A binder at this site on a bacterial HIT family protein faces a mixed surface. A short strand and a neighbouring helix present greasy side chains among acidic and basic ones. Burying the greasy groups is favorable, but taking water away from a charge is costly unless a polar partner replaces it. The binder here is a nanobody (VHH) of 125 residues. All structures and binding outcomes are computational predictions, and none has been measured by experiment.

The target sequence: MNDFYCEQVIPGKVKVEIIFETDEVMAFYHTDPFWEKHVVIISKAHIDSLSSYPNTAKLNFDFFEAIRLVTKMFEENYGGCRISSNIGSYQSSKHLHWYVHYGARLRAENGERIKM

The starting nanobody: QVQLQESGGGLVQAGGSLRLSCAASGGTSSINSVGWFRQAPGKEREFVAASNWSFDFTYYADSVRGRFTISRDNAKNTVYLEMNSLKPEDTAVYYCAAHEGSSFRVTRPSAYDFWGQGTQVTVSS

Backbone model:
């Protein structure tokens, strides 16, 4: 299973700075950000991506509360943000996530730093 | 040091209402969020509701959503829990708790730095 979040983040093997957490979801600053400001919101249960999203009321509510909180935080602190979710071949880890981000791109999709 | 004191508990008939208060004193300007928890006899403490001041964000346990409302009065350094449509299963000791840090780990008791002593709510059928 290629699931960095289930294997490393959720068990606490990689330490992250948590912004918001419920029994269903977790939001934290990306440890190796792709943008100047980069937050990740994940399901705690293993879910491959949005294309396999289960229709459960508690997960729906908690995800959108996390999204509301993080996007409000970005708007107040930085003036705005973009939100994205990688699906399928765009995923390096097969785990449902949202990126909330602001500012210049710091890393290419392959992980290499972009020359300044 | 932050100190928290709950009040407003008591006996109420099912379907009734109560408002709990959580008065904060001693260095309260650093508090970012307040949560309410409850504990019935023989059960573990469970999350009820929480609010974060900076982002005007509130979150409720499923069992109380739509019936309970958290609010505050900044002038009095007091947080309220308005409890409506009360049920016998709401009977518990209610605790308020406060967190100073920037994280908002809503439902975890260990995320809260300061705790009140609790106030009893009893809902009769």
């Amino acid at each position: 299973m290629n699931d960095f979040y289930c294997e490393q983040v959720i068990p606490g093997k990689v330490k992250v700075e948590i912004i918001f957490e419920t029994d269903e979801v977790m939001a934290f600053y990306h440890t190796d950000p792709f943008w100047e400001k980069h937050v990740v919101i994940i399901s705690k249960a293993h879910i491959d991506s949005l294309s396999s999203y289960p229709n459960t009321a508690k997960l729906n509510f908690d995800f959108f509360e996390a999204i509301r909180l993080v996007t409000k935080m970005f708007e107040e602190n930085y003036g705005g943000c973009r939100i994205s979710s990688n699906i399928g071949s765009y995923q390096s880890s097969k785990h449902l996530h949202w990126y909330v981000h602001y500012g210049a791109r710091l890393r290419a999709e392959n992980g290499e730093r972009i020359k300044m | 040091q932050v100190q928290l004191q709950e009040s407003g508990g008591g006996l109420v008939q099912a379907g009734g209402s109560l408002r709990l208060s959580c008065a904060a004193s001693g260095g309260t300007s650093s508090i970012n969020s307040v949560g309410w928890f409850r504990q019935a006899p023989g059960k573990e403490r469970e999350f009820v509701a929480a609010s974060n001041w900076s982002f005007d964000f509130t979150y409720y346990a499923d069992s109380v959503r739509g019936r309970f409302t958290i609010s505050r009065d900044n002038a009095k350094n007091t947080v309220y829990l308005e409890m409506n449509s009360l049920k016998p299963e709401d009977t518990a000791v209610y605790y308020c708790a406060a967190h100073e840090g920037s994280s908002f780990r809503v439902t975890r008791p260990s995320a809260y730095d300061f705790w009140g002593q609790g106030t009893q709510v009893t809902v009769s059928s």

Residues are numbered sequentially along each chain, without an antibody numbering scheme.

In the starting model, the nanobody's CDR2 loop lays Phe55, Phe57 and Tyr59 along the target's helix, and its framework Arg65 rests against the target's Phe61. CDR3 follows the target's strand, where the nanobody's Phe104 and Val106 make backbone hydrogen bonds and its Arg105 and Arg108 form salt bridges with the target's Glu21. Every swap is made in the nanobody, and each variant is compared with the parent sequence, the best design up to that point.

## Positions 57 and 108

What happens with F57L/R108W, which changes CDR2 and CDR3 together? The variant ranks far lower, and the parent sequence stays.

In the parent, Phe57 lies against the target's Phe20, Glu65 and Leu69, spanning strand and helix. Arg108 pairs with the target's Glu21, although it also sits near the like charge of the target's Lys44. Leucine offers less surface than phenylalanine, and tryptophan cannot form a salt bridge. The model finds no reliable placement for the variant, and either swap could be responsible.

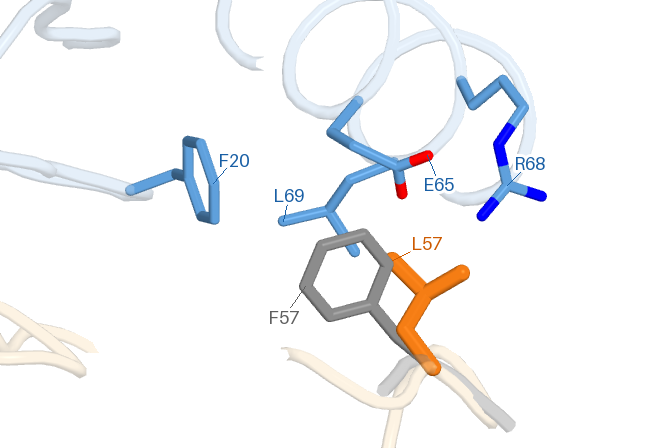
F57L is laid onto the earlier design's pose beside the target's Phe20, Glu65, Arg68 and Leu69, with the old side chain gray, the new one orange and the target's residues blue. Dashes in these pictures mark polar contacts in a single prediction; the text follows the consensus of the predictions, so the two can differ.

## Positions 55 and 105

How does the nanobody respond to F55L/R105N? It is less likely to bind, by the model, so neither swap is kept.

Phe55 in CDR2 covers the target's Leu69, Lys72, Met73 and Glu76, and its backbone hydrogen bonds to that lysine. Arg105 in CDR3 leans on the target's Ile18 and pairs with its Glu21. The variant's pose is uncertain. A smaller hydrophobic group and a lost positive charge are both plausible causes, and this comparison cannot separate them.

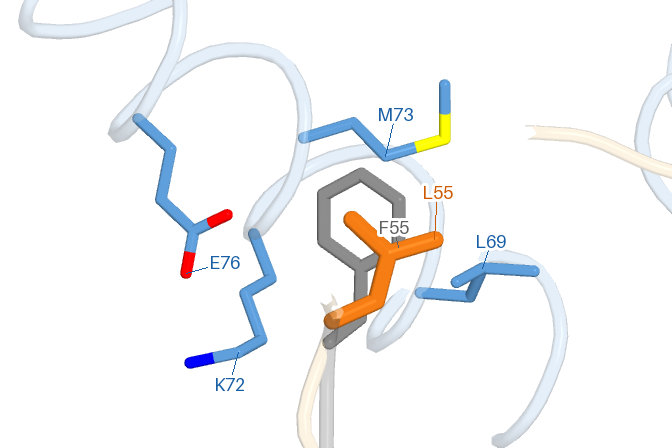
F55L is shown with the target's Leu69, Lys72, Met73 and Glu76.

## Position 107

What does T107V do in CDR3? The result is expected to be a weaker binder and is set aside.

Thr107 only grazes the target's Glu21, Thr22 and Asp23. Valine has nearly the same shape but carries a methyl in place of the hydroxyl, and with it the model no longer docks the nanobody convincingly. Such light contacts explain little, though a hydroxyl may suit these polar, largely acidic surroundings better.

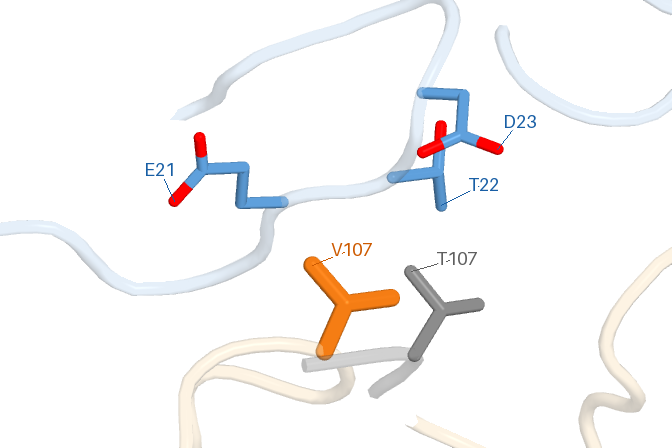
T107V is shown beside the target's Glu21, Thr22 and Asp23.

## Position 59

What follows when Y59F removes a hydroxyl from CDR2? The ranking is about level, and the parent sequence keeps its tyrosine.

Tyr59 rests on the target's Thr22, Phe61 and Asp62 and hydrogen bonds to its Lys58 and Asp62. Phenylalanine gives up those bonds but stays against the target's Thr22 and Phe61 and adds its Phe20 and Glu65. Nearby, the backbone of the nanobody's Asp56 gains a hydrogen bond to the target's Lys72. The new contacts may offset the lost ones, or the hydroxyl may add little over what water would provide.

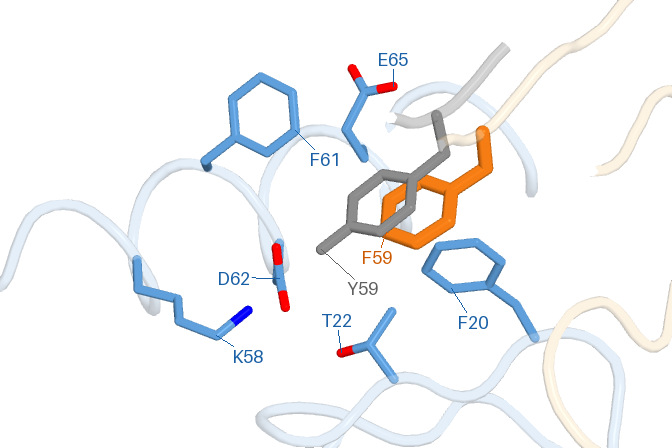
Y59F is shown among the target's Phe20, Thr22, Lys58, Phe61, Asp62 and Glu65.

## Positions 54 and 103

How does S54T/S103R fare, with a larger residue replacing a serine in each loop? It ranks lower and goes no further.

Both serines sit at the fringe of the interface: Ser54 brushes the target's Glu76, and Ser103 its Ile18 and Ile19. Threonine adds a branch close to the backbone, while arginine brings a long, charged chain near two hydrophobic residues. Either could disturb the fit, but with no dependable pose for the variant, the cause stays open.

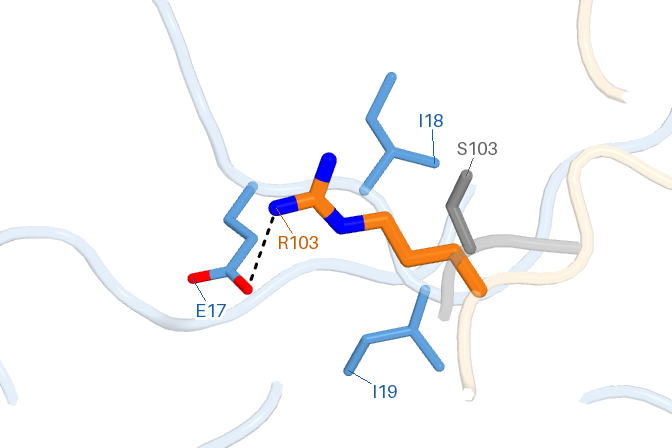
S103R is shown near the target's Glu17, Ile18 and Ile19.

## Position 55

What comes of F55Y, which adds a hydroxyl to the ring? This variant is more likely to bind, by the model, and becomes the parent sequence.

Like the phenylalanine, Tyr55 lies against the target's Leu69, Met73 and Glu76 and keeps the backbone hydrogen bond to its Lys72, although it no longer presses against that lysine. It also hydrogen bonds to the target's Asn77, and the nanobody's Tyr59 picks up contact with the target's Glu65. Tyrosine probably suits this spot because it covers a hydrophobic patch while offering a polar tip to the rim.

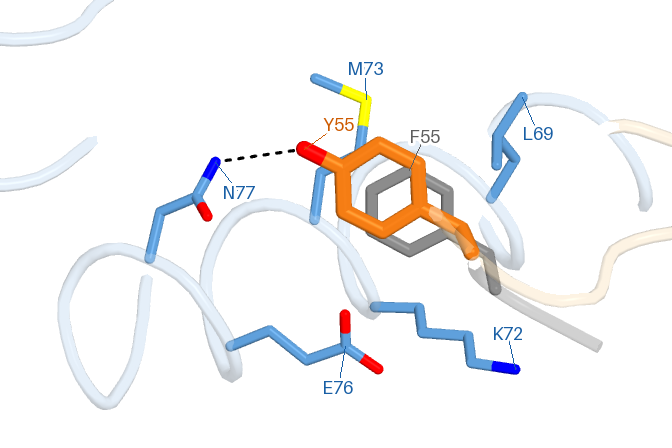
F55Y is shown with the target's Leu69, Lys72, Met73, Glu76 and Asn77.

## Position 57

What does F57L do alone, now that Tyr55 is present? It gives what is expected to be a much weaker binder, so Phe57 stays.

In the current parent, this ring touches the target's Phe20, Glu65, Arg68 and Leu69. With leucine, the model cannot settle on a binding arrangement. Leucine is also hydrophobic, so the likely requirement is a broad, flat face that can bridge strand and helix. This swap could be enough to explain the earlier F57L/R108W result, which leaves the effect of R108W unknown.

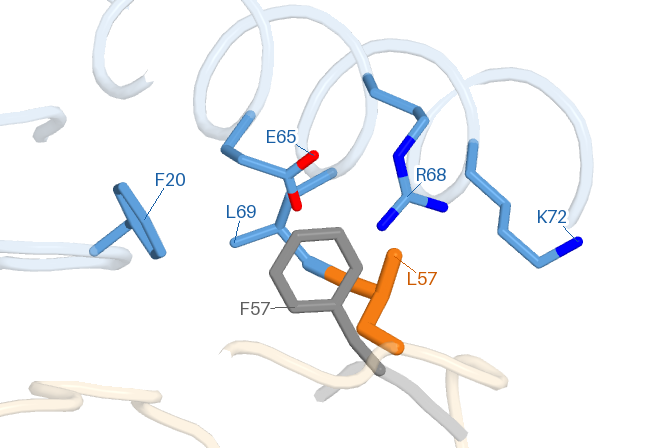
F57L is shown with the target's Phe20, Glu65, Arg68, Leu69 and Lys72.

## Position 59 again

Where does Y59N, with a small amide in place of the ring, leave the design? It ranks far lower and is dropped.

The parent's Tyr59 contacts the target's Thr22, Phe61, Asp62 and Glu65, with hydrogen bonds to its Lys58 and Asp62. Asparagine can hydrogen bond too, but it is much shorter, and the variant has no trustworthy pose. Since phenylalanine was tolerated here, the ring appears to matter more than the hydroxyl.

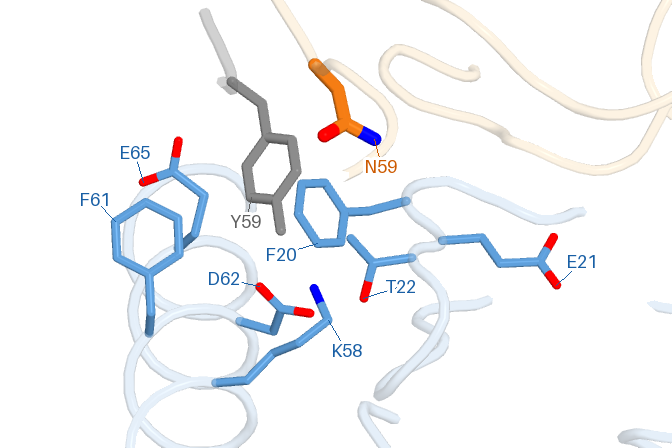
Y59N is shown among the target's Phe20, Glu21, Thr22, Lys58, Phe61, Asp62 and Glu65.

## Positions 55 and 106

What happens when Y55N/V106Y removes a tyrosine from CDR2 and adds one to CDR3? By the model, the variant is far less likely to bind, and the parent sequence is unchanged.

Asparagine would struggle to cover the target's Leu69 and Met73 as Tyr55 does. Val106 sits against the target's Phe20 and shares a backbone hydrogen bond with its Glu21, so a bulky tyrosine might crowd the strand. Both explanations are tentative, because the swaps come together and the resulting complex is poorly defined.

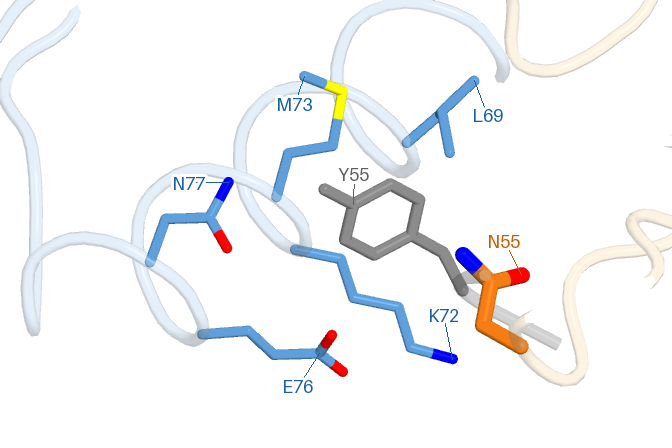
Y55N is laid onto the earlier design's pose beside the target's Leu69, Lys72, Met73, Glu76 and Asn77.

## Position 106

What is the effect of V106P, a proline in CDR3? The variant is expected to be a stronger binder and takes over as the parent sequence, carrying Tyr55 with it.

Pro106 keeps valine's contact with the target's Phe20. Proline has no backbone NH, and the hydrogen bond from this position to the target's Glu21 disappears. The nanobody's Arg108 also loses its close packing against that glutamate, though their salt bridge remains. In CDR2, Tyr55 now reaches the target's Ile19, and Asp56 gains a backbone hydrogen bond and a salt bridge to the target's Lys72. Proline may stiffen the loop in a useful shape, and that or the new CDR2 contacts could outweigh the lost bond.

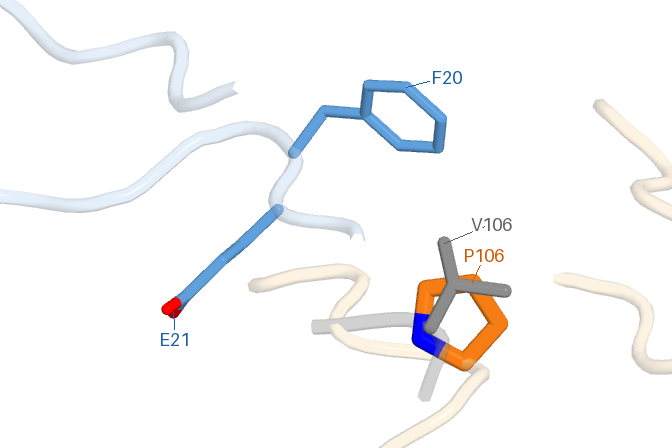
V106P is shown beside the target's Phe20 and Glu21.

## Positions 52 and 53

How does N52S/W53L, a pair of smaller side chains in CDR2, compare? It ranks higher, and both swaps join Tyr55 and Pro106 in the parent sequence.

Neither position makes lasting contact with the target before or after, so the contacts do not account for the gain. The swaps may influence how CDR2 presents its aromatic residues, but neither can be credited individually.

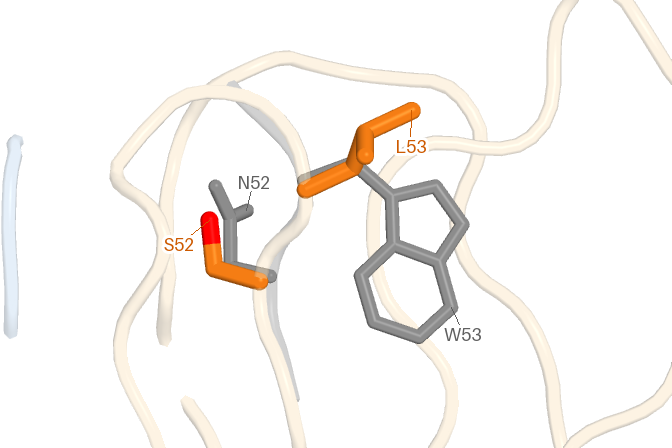
N52S/W53L is shown with no target residue close enough to be drawn.

## Position 58

What does T58N change, between the rings of Phe57 and Tyr59? The predicted chance of binding is essentially the same, and the swap is not adopted.

Threonine and asparagine alike only skim the target's Glu65 and Arg68. Exchanging one small polar residue for another seems to matter little at such a loosely engaged position.

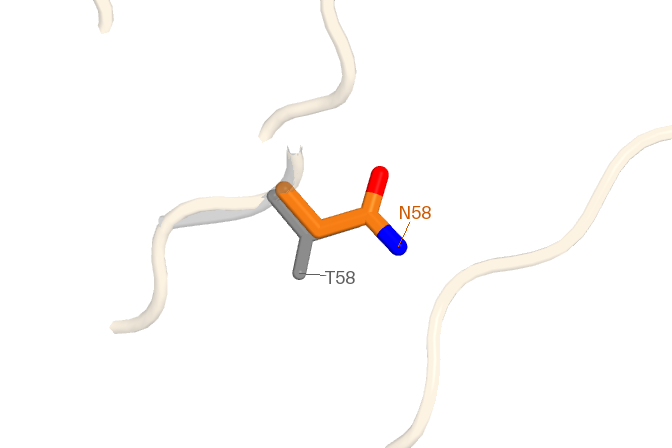
T58N is shown with no target residue near enough to appear.

## Position 99

How does H99R, a positive charge near the start of CDR3, affect the design? The ranking hardly moves, so His99 remains.

Neither residue engages the target consistently. Further along the loop, Arg108 gains a salt bridge to the target's Asp23, while Arg105 loses contact with the target's Ile18. These shifts may cancel, and an extra salt bridge in a model need not mean a better design.

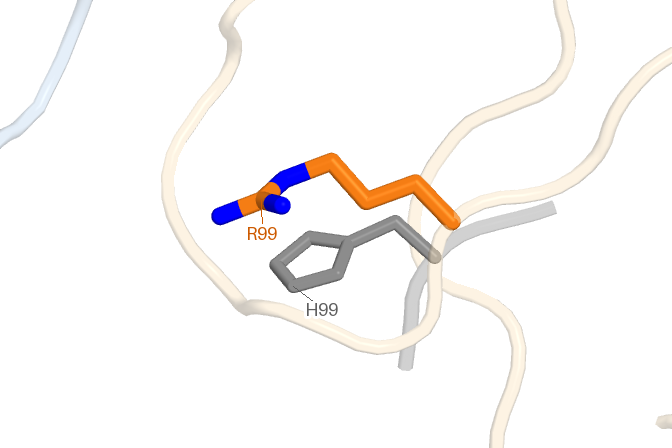
H99R is shown with no target residue within drawing range.

## Positions 103 and 105

What results from S103N/R105L in CDR3? The variant is less likely to bind, by the model, and is not carried forward.

The parent's Ser103 now rests against the target's Ile18, whereas Asn103 touches its Ile19 instead. Leu105 still meets the target's Glu21 but loses arginine's salt bridge and its contact with the target's Ile18. The nanobody's Tyr59 also loses touch with the target's Phe20. Leaving the carboxylate without this charged partner is a plausible cause, consistent with the lower rank of F55L/R105N, but Arg105 is never changed alone.

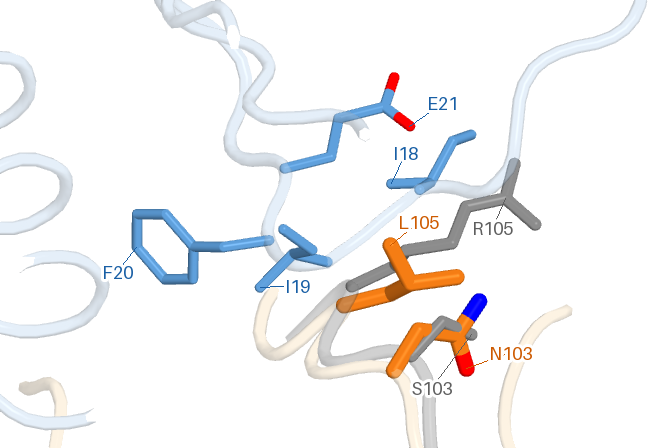
S103N/R105L is shown with the target's Ile18, Ile19, Phe20 and Glu21.

## Position 55 again

What happens when Y55D puts an acid in this CDR2 position? The variant is expected to be a far weaker binder, and Tyr55 is retained.

By now the tyrosine sits against the target's Ile19, Leu69 and Met73, all hydrophobic. Aspartate is too short to cover them and would probably pay to shed its water there, even with the target's Lys72 nearby. The model yields no credible pose. A need for an aromatic ring also fits the earlier variants with leucine or asparagine here, though each carried a second swap.

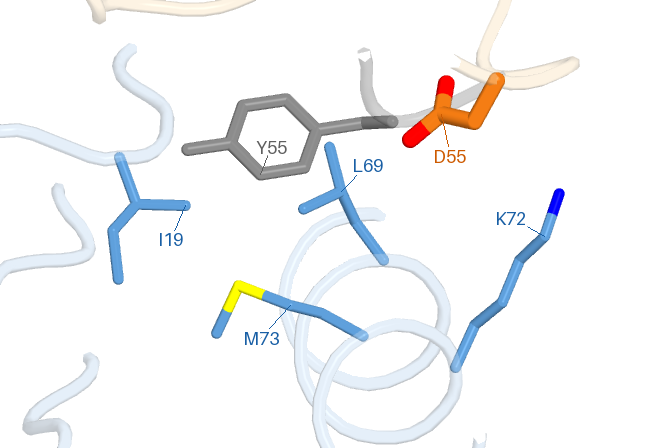
Y55D is laid onto the earlier design's pose beside the target's Ile19, Leu69, Lys72 and Met73.

## What this target wants

The best design overall carries N52S/W53L/F55Y/V106P. It ranks far higher than the starting nanobody, and its interface is predicted with confidence.

The final sequence: QVQLQESGGGLVQAGGSLRLSCAASGGTSSINSVGWFRQAPGKEREFVAASSLSYDFTYYADSVRGRFTISRDNAKNTVYLEMNSLKPEDTAVYYCAAHEGSSFRPTRPSAYDFWGQGTQVTVSS

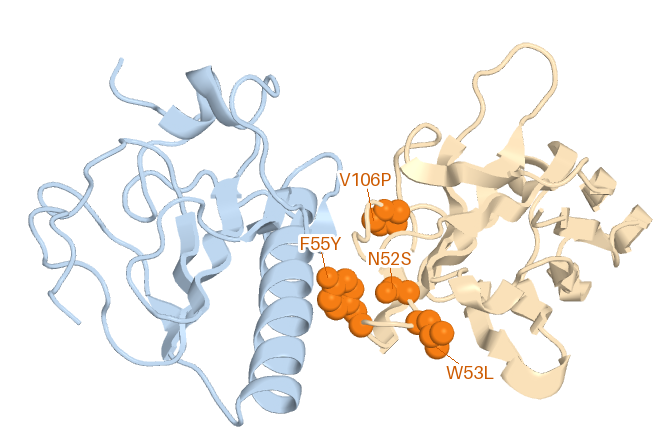
The whole final complex is shown with the target pale blue, the binder pale orange and the side chains that differ from the start as orange spheres.

The predictions favor aromatic rings at nanobody positions 55, 57 and 59, covering the target's Ile19, Phe20, Phe61, Leu69 and Met73. Tyrosine is preferred at 55, although its hydrogen bond to the target's Asn77 does not persist in the final model. Phenylalanine suits 57, and either ring serves at 59. Among these rings, the nanobody's Asp56 meets the charge of the target's Lys72.

Along the strand, the favored design keeps the backbone of Phe104 paired with the target's Ile19 and Glu21, and sets a compact proline at 106 against the target's Phe20. Its Thr107 hydrogen bonds to the target's Asp23, which offers a possible reason to prefer threonine over valine. Arginines at 105 and 108 pair with the target's Glu21, though their individual value is untested. Away from the contacts, Ser52 and Leu53 are favored as a pair, while the swaps tried at 58 and 99 make little difference.

The predictions argue most clearly against trading a CDR2 ring at the interface for a smaller side chain: aspartate at 55, leucine at 57 or asparagine at 59. They also count against valine at 107 and, less certainly, against enlarging Ser103 or removing the charge at 105.